Side-chain replacements in a minibinder against a Pseudomonas Rha family regulator

The target is a Rha family transcriptional regulator from Pseudomonas, or possibly one domain of it.

Target sequence: MNLQVTTFRGEPRIDSRLIAMDLGNNHKSTIELIERYEPKFQRFGLLPFQTEAVKTPESRGVKYLKFALLNEDQSYFLLSLSRNSEIVVDLKADLVMAFREARNKETVSNLQYLPLYKEMHDEVKALALRAEERGSTTPERIFHINANKAINSAMGIASGARDSLTLDQQILLTTLQAVFRNQLKASLDAGEGHKEAAKKAKDAAVEFVKYAGTLIIGNAATQH

Starting binder sequence: MEEEETETITLTDEDGDVEVKIVIIVRKYPDGRKEVDIVIVEDKPSEPEIEKFEWSLKFDGDLSDEKLKELLEPVKEVALAIGKALFGR

Predicted complex (target, then binder):
């Protein structure tokens, strides 16, 4: 089972049960070790403990399992309390990658909130105003929908898929938003009509993918 | 016969103590292919290690230098935004 880094109060963390499993250790022993040295773990920041209720079918009772959510430094400190073996070395490498991937996923989320999205939609508003000036009765919201559809179509993603994009896909999406906005602005500044401006912006996005799309932005973690 | 061109954009927003460099490397191949590597590097004087973030674009077909320059403008804009988001702390 792969190490999964999750977010707790905006900070990436890993469940102590996952580290214990990969070490081949009993989690009870691992949690007792963490508790024994709790002040030393706290030197690296907040040390949250969680409790999970587990109901077993045989007993009808509820059992409570306590675990810790370790940040990166705390995870390494826990590993430093273990003997250095091939398993520990491999786990250290796996933890480095898991925390790096969690940071990259946080970066992807932050890329979705870059001003490039707002700047593109500001230009789409200008497109809608040009259309209204030229007699169009099309509501502004339709221009925004069409812009998003054009970009999704250019990069080959389905409506609603933006919540599940890889880092590479998010970088491409952000780039296409810039491409679309820049062409749309150039067309509107040149005085072109709204239909021509919209078509050129869509065509610019399609053209970018045509030239870059056979090897879309590779995995950033593997290409460096 | 491979040609390589490099452009560097430097950001120094943190009192000049930290430099964020955006390095764009363009490799041009005889068959008309172009490969572009984008590397964002944070260089702190007190640290022996350099943090970086990188990705690559490959452009098939025979692109003119003018067309490549046009396609790279939004790439540079995105690289600047990423550099500020990752290393602007």

All structures, and all verdicts on whether binding rises, falls or holds, are computed rather than measured.

K52R in the binder is expected to improve binding. K52, on the binder's fourth strand, has no persistent partner, whereas R52 makes a main-chain hydrogen bond with the backbone of target A221. The charge is unchanged and the bond does not use the side chain, so the benefit may be indirect, perhaps a better-seated strand. This variant becomes the incumbent.

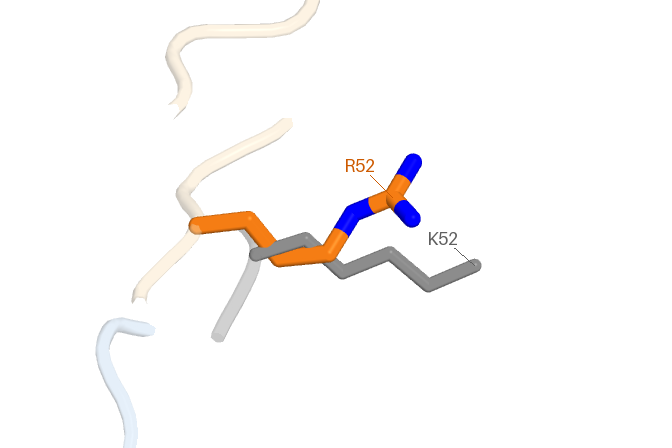
K52R, with the old side chain gray and the new one orange; target residues, blue in close-ups, are too distant to appear here. Each close-up shows one of several predicted models, with close polar atoms joined by dashes; the text follows the consensus of the predictions, so the two can differ.

E51T with E54D is expected to lower affinity for the target. Binder loop residue 51 gives up a glancing contact with target T222. On the strand, E54 pairs backbone to backbone with target G218 and N219; D54 keeps the G218 pairing but bonds differently to the N219 backbone. Aspartate generally suits strands less well than glutamate, which may matter, although the two replacements cannot be separated.

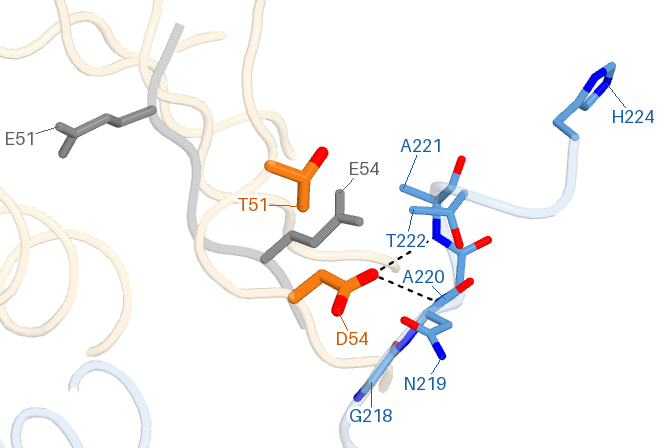
E54D and E51T beside target residues G218 to T222 and H224.

Following W55R, predicted binding is greatly reduced. The binder's tryptophan lies against target I171 and L215. Arginine still reaches I171 and forms salt bridges with target E101 and D168, but the binder shifts and its contacts rearrange elsewhere. The new charge pairs apparently cannot make up for a broad ring on a hydrophobic surface.

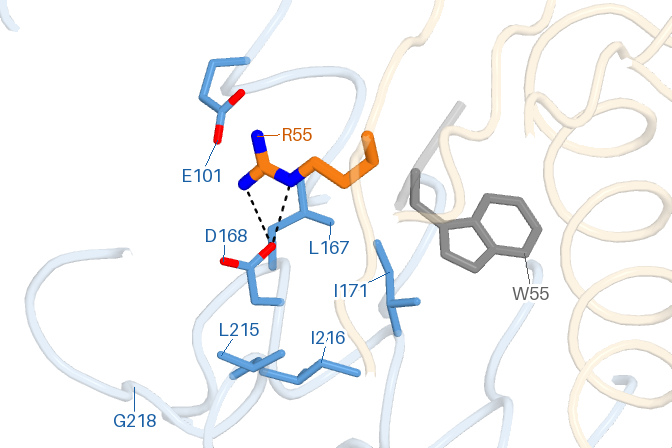
W55R among target residues including E101, D168, I171 and L215.

I50S with E77Y is expected to weaken binding considerably. Serine loses the light touch of binder loop residue 50 on target T222. On the binder's first helix, E77 hydrogen-bonds to target N182; tyrosine instead lies against target L116, E119 and A178 and hydrogen-bonds to E119. Binder F53 also leaves target T107 and L167, so the bulkier helix face may disturb packing across the interface, though either replacement could be responsible.

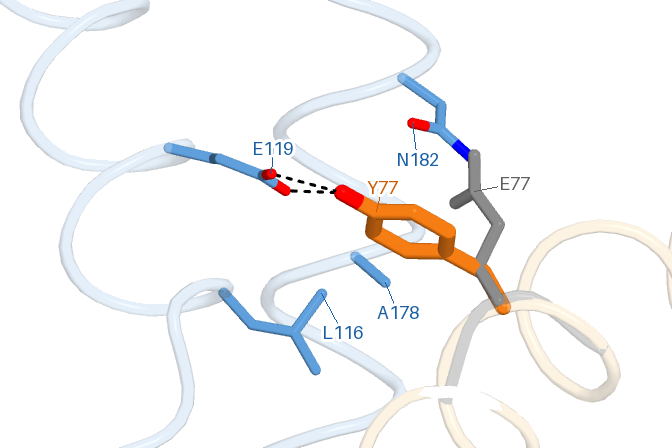
E77Y with target L116, E119, A178 and N182.

W55V in the binder is expected to lower affinity sharply. Valine only grazes target I216 and I217, and the tryptophan's packing against I171 and L215 is gone. Since valine is hydrophobic and comfortable in a strand, those properties alone seem insufficient. Taken with the arginine result, this suggests that the site needs a side chain both large and nonpolar.

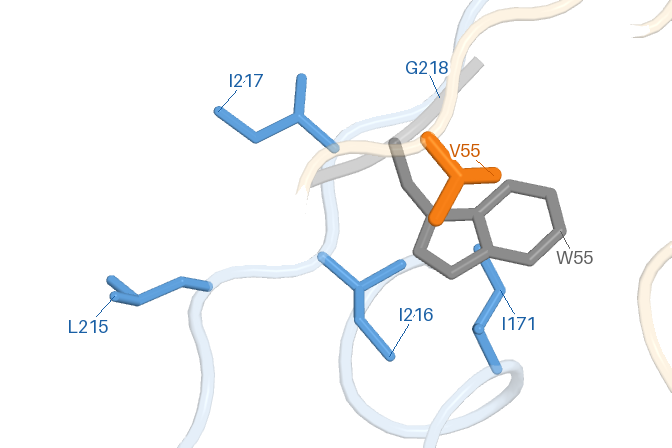
W55V with target I171 and L215 to G218.

With L86T, modelled binding is reduced. In the incumbent, this helix leucine only brushes target T107 and N110, and threonine makes no lasting contact at all. The local loss is small, but binder F53 also comes away from target L167 and I171. The leucine may therefore help to hold neighbouring parts of the interface in place.

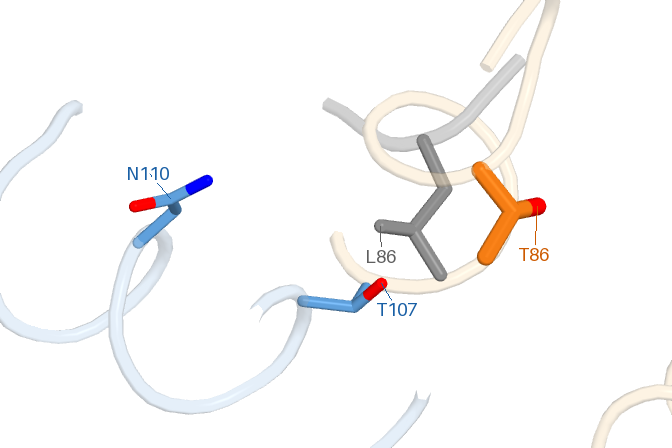
L86T near target T107 and N110.

L71V is expected to weaken binding. From the binder's helix, L71 reaches the aromatic rings of target F208 and Y211, while the shorter valine reaches only F208. Losing Y211 is the simplest explanation, and valine's poorer fit to helical geometry may add to the cost.

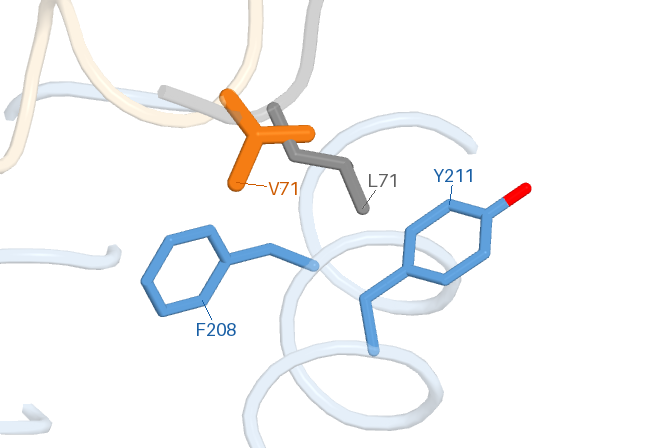
L71V with target F208 and Y211.

A81G in the binder is expected to lower affinity. The alanine methyl sits lightly against target L114 and L116, whereas glycine has just a marginal contact with target Q112. Binder F53 and F59 lose some packing, and binder E77 gains a salt bridge to target R181 while approaching the like-charged E119. Glycine may loosen the helix enough to unsettle these other positions.

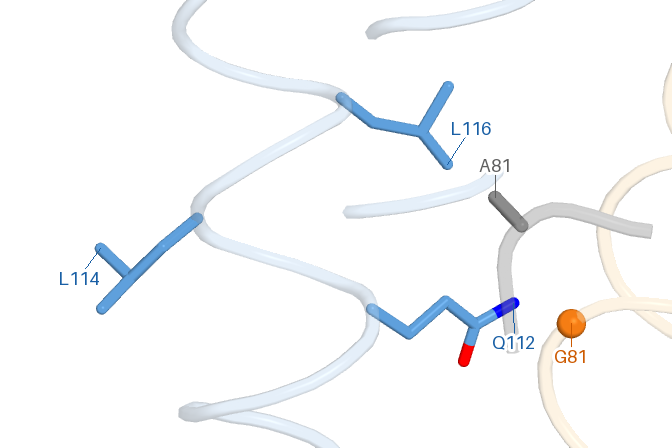
A81G with target Q112, L114 and L116.

Following F53T and A81L together, computed binding falls steeply. The binder's F53 ring nestles among target T107, L167, I171 and A220, but threonine merely skims I217 and G218. Leucine at 81 makes fuller contact than alanine did, against target P115 and L116, while binder E77 loses its hydrogen bond to target N182. Removal of the ring is the likelier cause, but the leucine's own effect is unresolved.

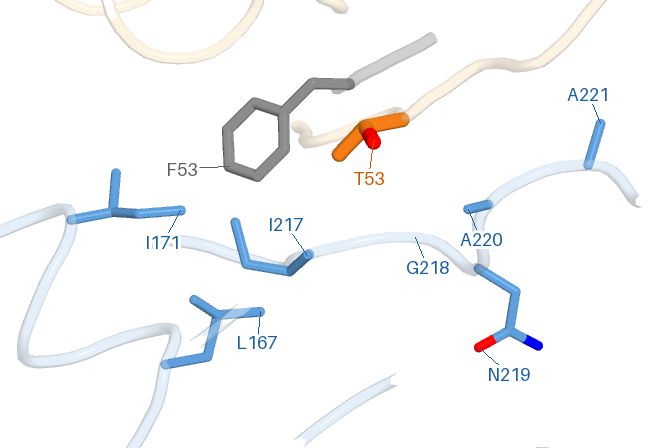
F53T with target L167, I171 and I217 to A221.

K67Y is expected to weaken binding markedly. K67, on the binder's helix, both forms a salt bridge with target E207 and rests against Y211. Tyrosine keeps the Y211 contact but has no charge to offer E207. The binder also moves, separating its F53 from target I171 and its F59 from target A212, which suggests that the salt bridge helps to set its orientation.

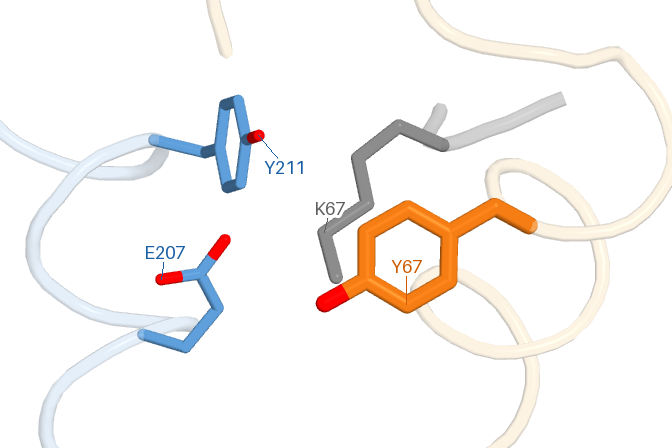
K67Y with target E207 and Y211.

E51D with L57D is expected to lower affinity severely. In the incumbent, E51 is only just in reach of target T222, while L57 lies against target L215. The variant cannot be placed on the target reliably, so there are no new contacts to interpret. A plausible culprit is the carboxylate at 57, which would be costly to bury against a leucine, although it is not tested alone.

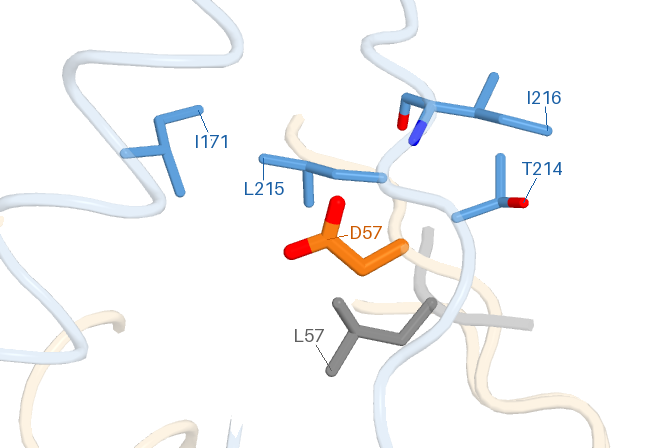
L57D, overlaid on the incumbent's pose, with target I171, T214, L215 and I216.

After E51G and F53H, predicted binding is much reduced. Glycine drops the faint contact with target T222. Histidine retains only a trace of the phenylalanine's contact with target T107 and none with L167, I171 or A220, and the binder changes position. A smaller, more polar ring seems a poor match for this hydrophobic patch, in keeping with the threonine variant, though a more flexible loop could also contribute.

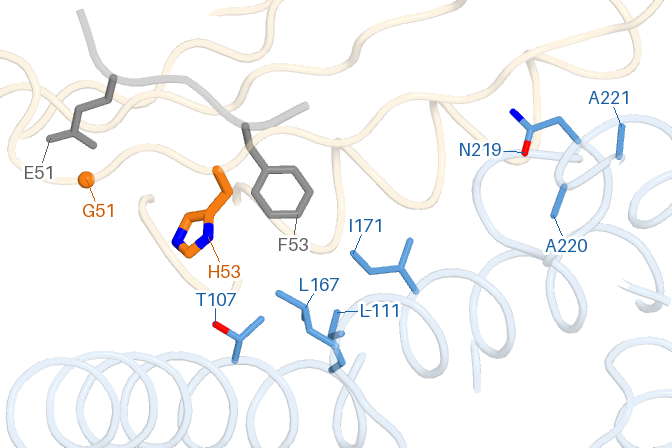
F53H and E51G with target residues including T107, L167, I171 and A220.

E54L with I82V is expected to weaken binding. Leucine at binder position 54 loses the main-chain pairing with target G218 and N219 and only brushes I216 and I217. Valine at 82 meets target L111 as isoleucine does, but binder F53 parts from target T107 and I171. Disrupted strand pairing is a reasonable reading, without excluding a cost from the smaller helix residue.

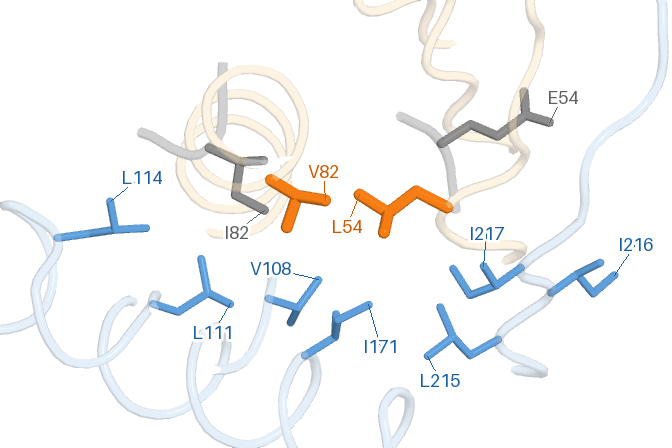
E54L and I82V with target residues including L111, I171, I216 and I217.

I50K with S56E is expected to raise affinity for the target. Binder residue 50 stays peripheral, with lysine grazing target A221 as well as T222. Where S56 sits loosely beside target T214, L215 and I216, glutamate settles against I216 and pairs with it backbone to backbone. Elsewhere, binder F53, V78 and I82 gain target I217, L116 and I171 respectively, while F53 loses target T107 and binder P74 loses target A178. Firmer strand pairing could explain the gain, but neither replacement is isolated. Both join K52R in the new incumbent.

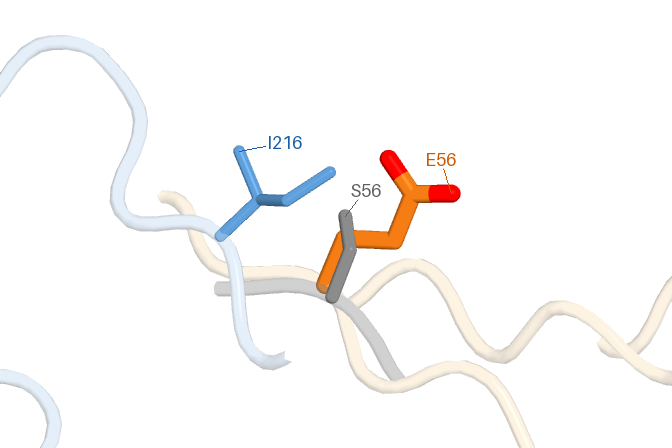
S56E with target I216.

Following P30K and D60N, predicted binding is essentially unaltered. Binder loop residue 30 has no regular contact with the target in either form. Residue 60 keeps its main-chain hydrogen bond to the backbone of target Y211, which may be why losing its charge matters little. Small changes elsewhere, including binder W55 leaving target L215, have no clear net effect, and the incumbent is retained.

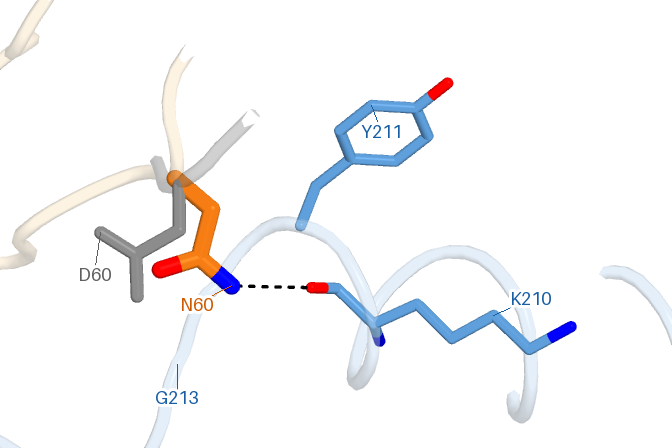
D60N with target K210, Y211 and G213.

The best design overall carries I50K, K52R and S56E. It is predicted to bind far better than the starting design, and its interface is modelled with confidence.

Final binder sequence: MEEEETETITLTDEDGDVEVKIVIIVRKYPDGRKEVDIVIVEDKPSEPEKERFEWELKFDGDLSDEKLKELLEPVKEVALAIGKALFGR

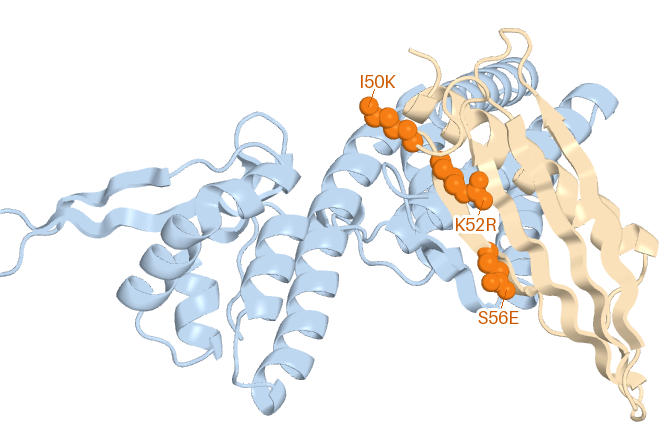
The whole final complex, with the target pale blue, the binder pale orange and the side chains that differ from the start as orange spheres.

The predictions favor a binder that pairs its backbone with the target stretch from Y211 to A221, using binder residues 52, 54, 56, 58 and 60. Both improvements coincide with added pairing there. Long, charged side chains occupy the strand positions R52, E54, E56 and K58, and loop position 60 appears to accept aspartate or asparagine. The intervening binder residues, F53, W55, L57 and F59, supply large hydrophobic groups that cover target L167, I171, F208, Y211, L215 and I217. The case for tryptophan at 55 is the most direct, while those for F53 and L57 rest on paired replacements, and F59 is untested.

On the binder's helix, the predictions favor a positive charge at 67 opposite target E207, a leucine at 71 that spans target F208 and Y211, alanine over glycine at 81, and leucine over threonine at 86. Binder V78 and I82 extend the nonpolar face, and E77 hydrogen-bonds to target N182. The changes to avoid are those that shrink the hydrophobic anchors, make them polar or charged, remove the salt bridge at 67, or loosen the strand pairing, even when they bring new contacts elsewhere.